Interviewer: The target is a DUF192 domain-containing protein from the DPANN group.

Target sequence: MLINKTKNIVISKDVRYCRNIFSKAKGLMFSRKIDKPLIFLFSKEKRVSIHMFFVFFPIDVIYLNKNKEVIYIKENAKPFTLLRAINCNYIIEIEEGGAERYKIEKGDIVKFD

Starting nanobody sequence: QVQLVESGGGVVQPGRSLRLSCAASGFTSTDNIAGWYRQAPGKQRELVASISSDGSKTNYADSVKGRFTISRDNSKNTMYLQMNSLKPEDTAVYYCARVDLSDDDDEDWSAYWGQGTQVTVSS

Predicted starting complex, target first:
């Protein structure tokens, strides 16, 4: 379950957890849409660059610190885009427009289990 | 040295077909995702088609679905793009591209590009 705790909004009842970049590469690169949020879990803070190589559709990308606080949001990350490197502990990928729909803003606290 | 070399471009009339090839050499990894991008004059490079390492999964831009077919022959380290029912809007430089996959990679990915091959569809 993925929740915007600050706004008390359920984002999704079902999520996919990813421990490495290749789960994203295999999942999204042969999909027509993102059907449930992807949550990247890092064991420690990492400087991560996300690229949209071989992805055919835009998505929203949400970066979290160790406290699950939103530190950066890339809305409408388009195909063939290299996103800037961000130091983070978690990354959430959701459908295009999801950040606006679920009122996700910098400083919000997110919950997932 | 790793290298991707495209071939098969040319000038054709609308409605005709071309087959592009992308020969890969010098790569040590067999686990990869490959595909074709194109760039028309004055436009950004766009993804056309992609194919999984074993060829079992493919994806296409909506503008080419039903007309273009991506395939690969891993015994020849070669990927193909069959382009049927060509239209003037398919005119572009076509680039093959590849991302090698690693099982333990916390590092940046490397994307590899060919030099491009020109496809021109004109009456």
């Amino acid at each position: 379950m993925l929740i915007n705790k600050t706004k008390n909004i359920v984002i999704s009842k079902d999520v996919r957890y990813c421990r490495n970049i290749f789960s994203k590469a295999k999942g999204l690169m042969f999909s027509r849409k993102i059907d449930k949020p992807l949550i990247f879990l890092f064991s420690k803070e990492k400087r991560v660059s996300i690229h949209m190589f071989f992805v055919f559709f835009p998505i929203d990308v949400i970066y979290l610190n160790k406290n699950k606080e939103v530190i950066y949001i890339k809305e409408n990350a388009k195909p063939f885009t290299l996103l800037r490197a961000i130091n983070c502990n978690y990354i959430i990928e959701i459908e295009e427009g999801g950040a606006e729909r679920y009122k996700i803003e910098k400083g919000d606290i997110v919950k997932f289990d | 040295q790793v290298q991707l070399v495209e071939s098969g471009g040319g000038v054709v009339q609308p409605g005709r077909s071309l087959r592009l090839s992308c020969a890969a050499s010098g790569f040590t990894s067999t686990d990869n995702i490959a595909g074709w991008y194109r760039q028309a004059p004055g436009k950004q490079r766009e993804l056309v088609a992609s194919i999984s390492s074993d060829g079992s999964k493919t994806n296409y831009a909506d503008s080419v679905k039903g007309r273009f077919t991506i395939s690969r022959d891993n015994s020849k380290n070669t990927m193909y793009l069959q382009m049927n029912s060509l239209k003037p809007e398919d005119t572009a430089v076509y680039y093959c591209a590849r991302v090698d996959l690693s099982d333990d990679d916390d590092e940046d990915w490397s994307a590899y590009w060919g030099q491009g091959t020109q496809v021109t569809v004109s009456s």

Designer: Every structure and outcome here is a computed view of the interface, and none is a laboratory measurement.

Interviewer: With each chain numbered sequentially, the first nanobody mutation is G35A, in CDR1. What happens?

Designer: Predicted binding is weaker, so the starting design remains the parent sequence. Gly35 only grazes the target's Phe54, and with alanine the nanobody cannot be placed reliably. There may be too little room here for even a methyl group.

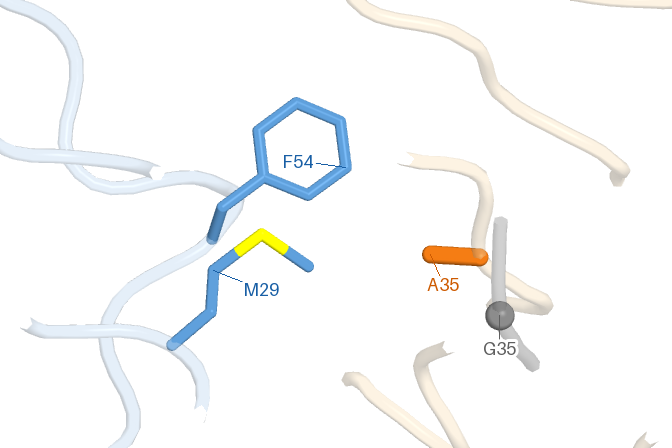
G35A near target Met29 and Phe54, with the old side chain in gray, the new one in orange and target residues in blue. Only one of the repeated predictions is pictured each time, with dashes for its possible hydrogen bonds; the text goes by what most predictions agree on, which may be fewer bonds.

Interviewer: What about D31N, also in CDR1?

Designer: Predicted affinity is about the same, and Asp31 stays. The aspartate has a marginal contact with the target's Lys26, while asparagine finds no consistent partner. The negative charge seems to contribute little in this design.

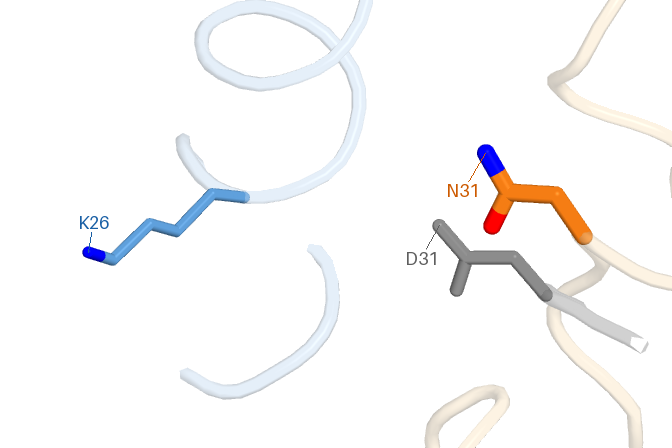
D31N beside target Lys26.

Interviewer: How does W109Y in CDR3 fare?

Designer: It scores level with the parent sequence and is not kept. Tryptophan lies against the target's Phe22 and His51, whereas tyrosine lies against His51 and Phe53. Exchanging one aromatic neighbor for another appears to be an even trade.

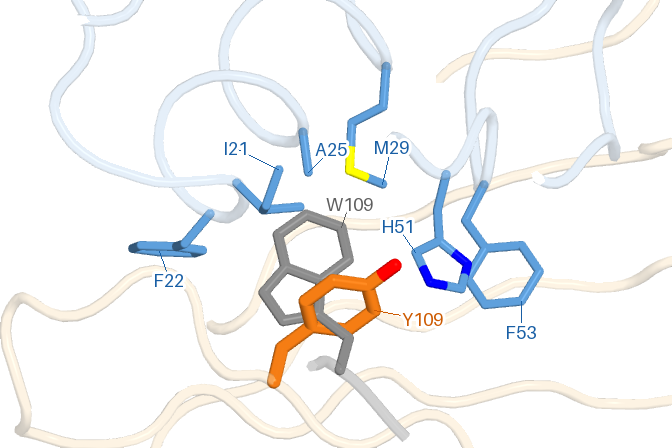
W109Y among target Phe22, His51 and Phe53.

Interviewer: And D105E together with W109F, both in CDR3?

Designer: The pair is predicted to be harmless, but offers no gain and is set aside. Neither acidic side chain at position 105 holds a contact with the target. Phe109 keeps the target's His51 as a partner and gives up Phe22.

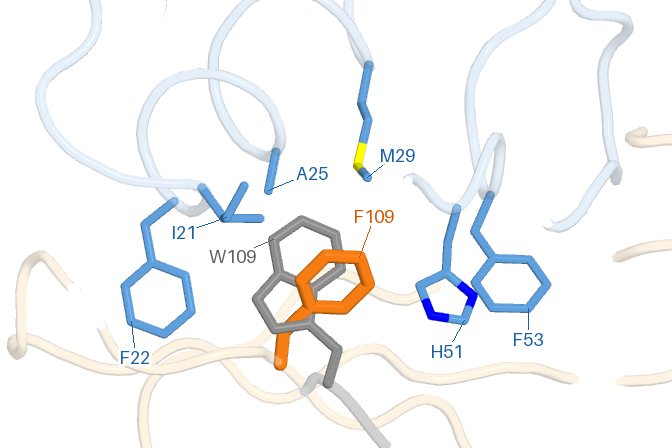
W109F from the paired design, with target Phe22, His51 and Phe53.

Interviewer: What does W109F do alone?

Designer: Predicted binding is again essentially unchanged, so Trp109 stays. This time phenylalanine rests against the target's Phe22, Met29 and His51, and its backbone forms a hydrogen bond to His51. Extra contacts do not necessarily make a better design.

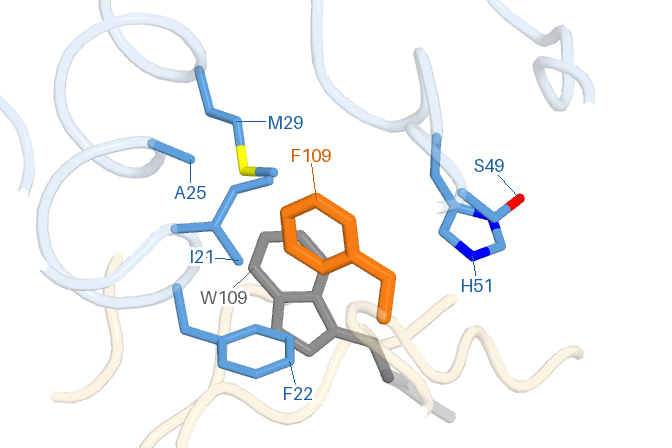
W109F alone, with target Phe22, Met29 and His51.

Interviewer: Moving to CDR2, what about S50Y?

Designer: This design is expected to be a weaker binder and is dropped. The small Ser50 sits against the target's Phe54, and the tyrosine version has no dependable docked position. A large ring probably overfills the space.

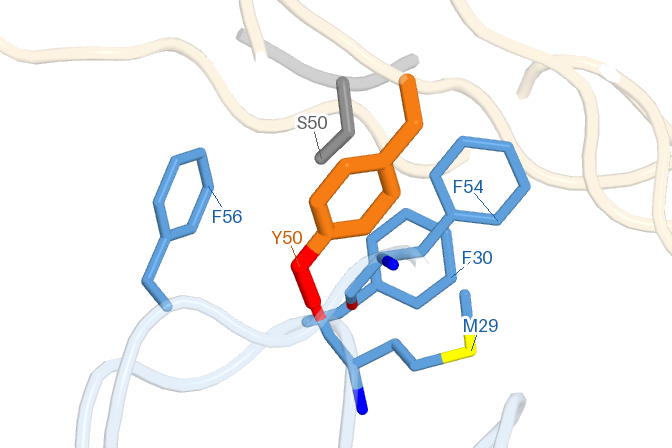
S50Y facing target Met29, Phe30, Phe54 and Phe56.

Interviewer: And S50V at the same position?

Designer: Predicted binding is far stronger, and this becomes the parent sequence. Where serine meets only the target's Phe54, valine nestles among Phe30, Phe54 and Phe56. The nanobody's Asn59 also gains a hydrogen bond to the backbone of target Met29. A compact, nonpolar side chain seems to suit this aromatic cluster, filling it better than serine without the bulk of tyrosine.

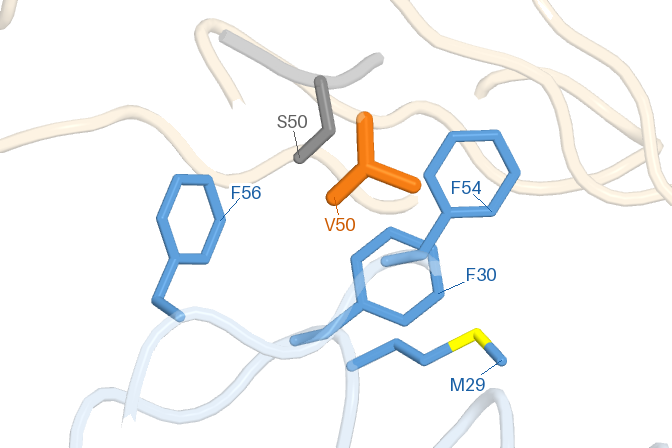
S50V facing target Met29, Phe30, Phe54 and Phe56.

Interviewer: With Val50 in place, what does W109Y do?

Designer: Predicted affinity hardly moves, and the mutation is not adopted. In this parent sequence, Trp109 contacts the target's Met29, His51 and Phe53, while tyrosine contacts Leu82 instead. That such different partners give similar outcomes suggests an adaptable part of the interface.

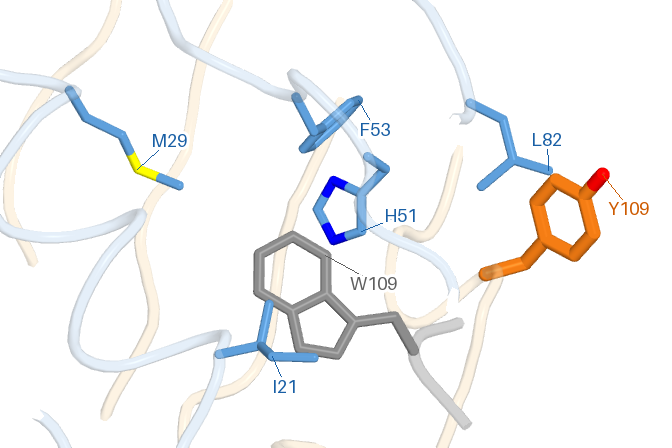
W109Y with target Met29, His51, Phe53 and Leu82.

Interviewer: What about L101F in CDR3?

Designer: It scores about the same as the parent sequence, which keeps Leu101. Leucine leans on the target's Phe22, and phenylalanine reaches Lys26 as well. The nanobody's Asp31 also forms a salt bridge with that lysine. The contacts do not explain why these additions bring no benefit.

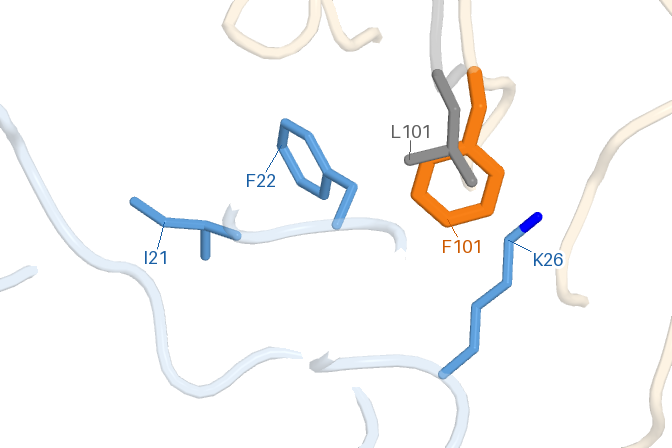
L101F near target Ile21, Phe22 and Lys26.

Interviewer: How does N59V in CDR2 turn out?

Designer: Predicted affinity is far lower, so Asn59 stays. The asparagine forms hydrogen bonds to the backbone of the target's Met29 and Ser31 and to Arg32, while resting against Phe30 and Phe56. With valine, no trustworthy complex emerges. Its side chain cannot make hydrogen bonds, so the likely cost is a polar anchor that helps position the nanobody.

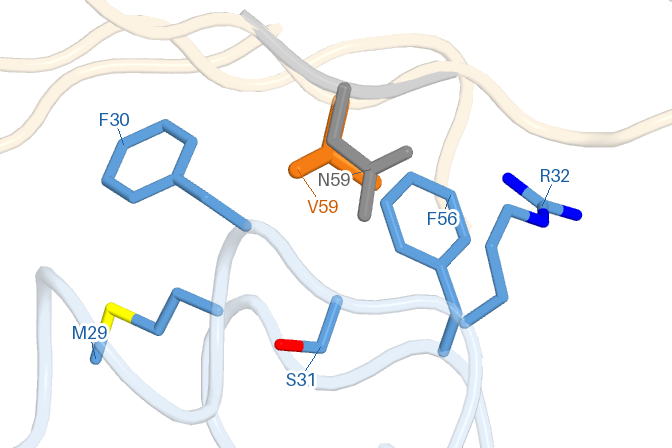
N59V laid onto the parent sequence's pose, with target Met29, Phe30, Ser31, Arg32 and Phe56.

Interviewer: What happens with A34L in CDR1 plus S52P in CDR2?

Designer: The combination is predicted to be very harmful and is discarded. Ala34 just brushes the target's Phe54, and Ser52 lies against its Phe30. After the mutations, the binding arrangement is uncertain. Leucine might crowd the nanobody's fold, or proline might distort the loop, but this design cannot separate their effects.

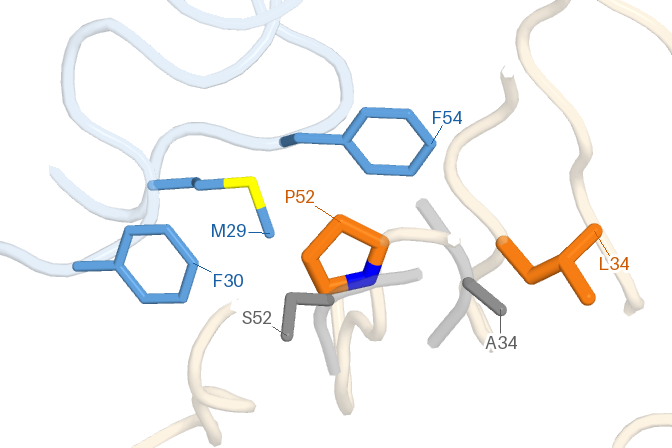
S52P and A34L with target Met29, Phe30 and Phe54.

Interviewer: And I33V in CDR1 plus V99L in CDR3?

Designer: This design scores above the parent sequence, and both mutations carry forward. Shortening residue 33 preserves contact with the target's Met29 and Phe30 but releases Phe54. Lengthening residue 99 preserves contact with the target's Phe54 and trades Phe53 for Met29. The nanobody's Ala111 also slips away from Phe53. The pair may fit the hydrophobic surface better, though neither mutation can take the credit from this comparison alone.

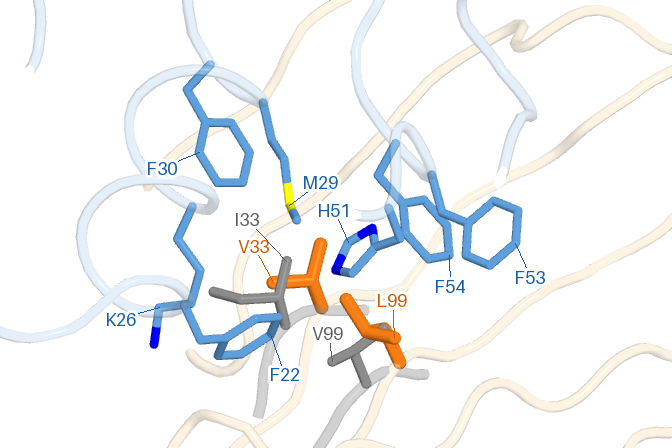
I33V and V99L with target Met29, Phe30, Phe53 and Phe54.

Interviewer: What does A111L in CDR3 do?

Designer: Predicted affinity is higher, and Leu111 joins the parent sequence. Alanine scarcely reaches the target's Phe53, whereas leucine settles against both Phe53 and Phe54. The longer side chain plausibly buries aromatic surface that a methyl group leaves uncovered.

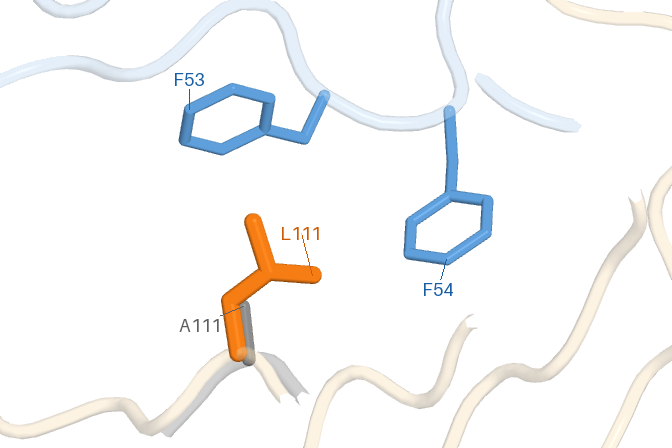
A111L beside target Phe53 and Phe54.

Interviewer: Staying in CDR3, how about L99R?

Designer: Predicted binding is weaker, so Leu99 remains. Leucine now contacts the target's Phe54. Arginine keeps that contact, reaches Phe22 and His51, and forms a hydrogen bond to His51, but the nanobody's Trp109 loses its hold on target His51 and Phe53. Placing a charge among nonpolar groups and disturbing a neighbor may cost more than the hydrogen bond returns.

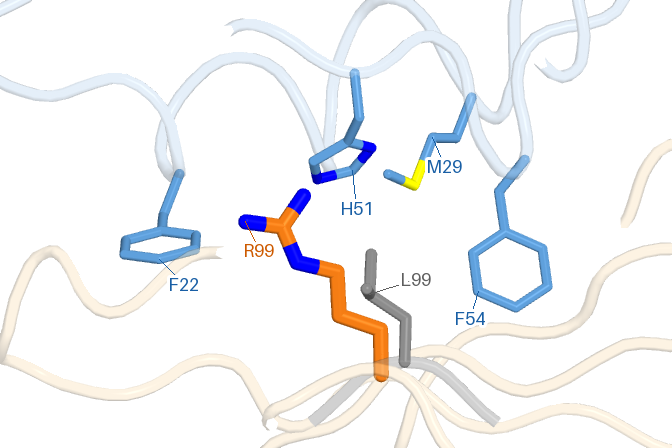
L99R among target Phe22, Met29, His51 and Phe54.

Interviewer: What if V33I restores the original CDR1 residue?

Designer: It is predicted to be harmless, with no advantage, and Val33 stays. Valine here touches the target's Met29 and Phe54, and isoleucine adds Phe30. Since either serves, the earlier gain from I33V with V99L more likely comes from Leu99, although the surrounding sequence has since changed.

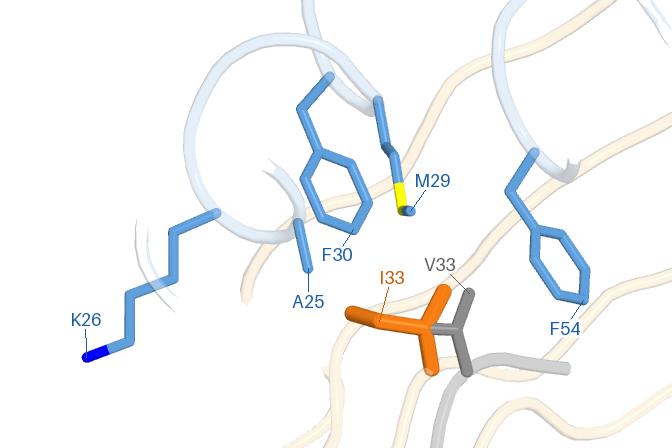
V33I with target Met29, Phe30 and Phe54.

Interviewer: How do L99V and D108F fare together in CDR3?

Designer: The design scores below the parent sequence, and neither is kept. Valine still meets the target's Phe54, and Phe108 skims its Phe22, where aspartate has no lasting contact. The nanobody's Val33 and Glu107 even gain contacts with target Phe30 and Lys46, respectively, so the contacts offer no clear explanation. A preference for leucine at 99 would fit, but D108F could also be responsible.

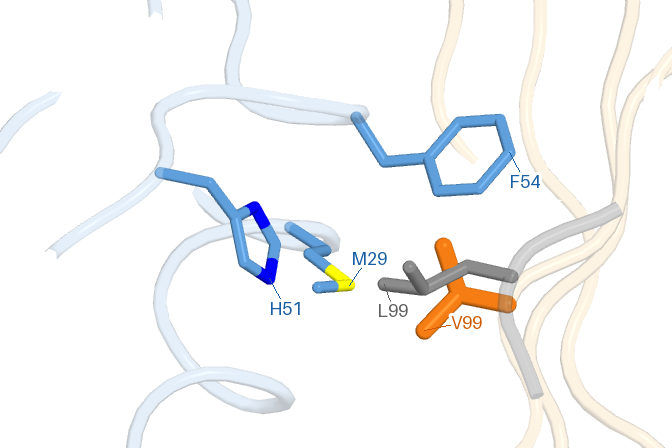
L99V near target Met29, His51 and Phe54.

Interviewer: What about T58F in CDR2?

Designer: Predicted binding is much the same, and Thr58 is retained. Both threonine and phenylalanine make only glancing contact with the target's Phe30. An added ring apparently does little when it stays at the edge of the interface.

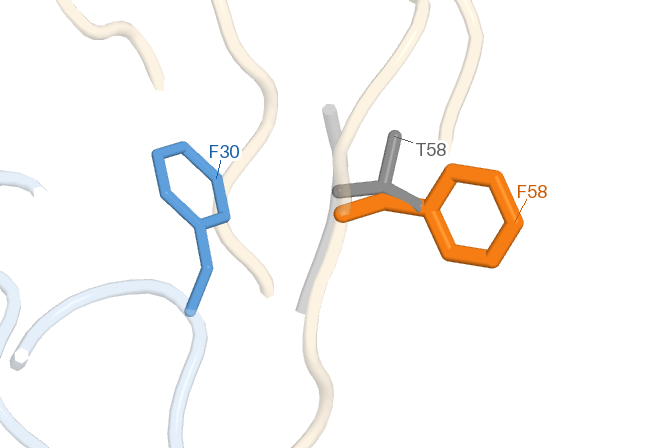
T58F near target Phe30.

Interviewer: And V33L in CDR1 with V50S in CDR2?

Designer: That is expected to be a weaker binder, so the parent sequence stands. Leu33 keeps the target's Met29 and Phe54 and adds Phe22 and Ala25. Ser50 forms a hydrogen bond to the backbone of target Met29, but gives up valine's packing with Phe30, Phe54 and Phe56. Given the effect of S50V alone, that loss is the likelier cause, though a cost from Leu33 is possible.

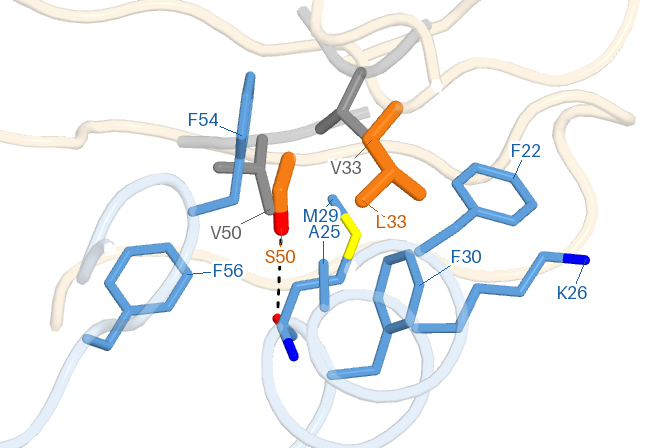
V33L and V50S with target Phe22, Ala25, Met29, Phe30, Phe54 and Phe56.

Interviewer: What comes of D104N with L111I, both in CDR3?

Designer: Predicted affinity is about equal, and neither is carried forward. Asp104 has a faint contact with the target's Asn20, which asparagine does not maintain. Ile111 holds on to the target's Phe53 but not Phe54, which suggests some freedom in the shape of this hydrophobic side chain.

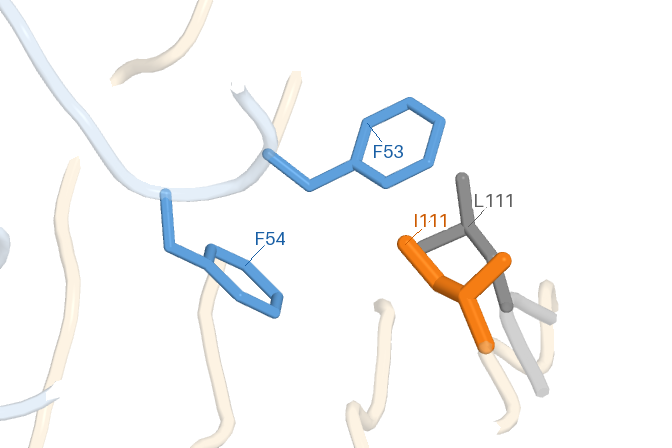
L111I beside target Phe53 and Phe54.

Interviewer: Which design is best overall?

Designer: The one carrying I33V, S50V, V99L and A111L. Its predicted binding is far stronger than that of the starting nanobody, although confidence in the modelled interface is only moderate.

Its sequence is: QVQLVESGGGVVQPGRSLRLSCAASGFTSTDNVAGWYRQAPGKQRELVAVISSDGSKTNYADSVKGRFTISRDNSKNTMYLQMNSLKPEDTAVYYCARLDLSDDDDEDWSLYWGQGTQVTVSS

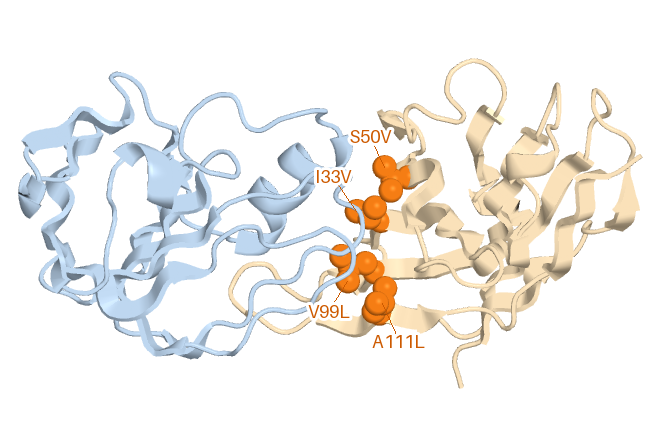
The whole final complex, with the target in pale blue, the nanobody in pale orange and the side chains that differ from the start as orange spheres.

Interviewer: So what does this target want from a binder?

Designer: The predictions favor well-fitted nonpolar side chains over the target's Met29, Phe30, Phe53, Phe54 and Phe56. On the nanobody, that means a compact valine at 50, leucine or isoleucine at 111, probably leucine at 99, and valine or isoleucine at 33. Position 109 accepts tryptophan, tyrosine or phenylalanine.

They also favor a polar anchor, the nanobody's Asn59, bonded to the backbone of target Met29 and Ser31. The framework completes the modelled interface, though no mutation tests it: Tyr37 forms a hydrogen bond to the backbone of target Phe54, Leu47 covers target Phe54, Val55 and Phe56, and Tyr37, Arg45 and Trp113 meet target Phe80.

The predictions argue against enlarging the nanobody's Gly35, placing serine or tyrosine at 50, putting arginine at 99, replacing Asn59 with valine, or combining A34L with S52P. Throughout, they favor side chains of suitable size and chemistry over simply adding contacts.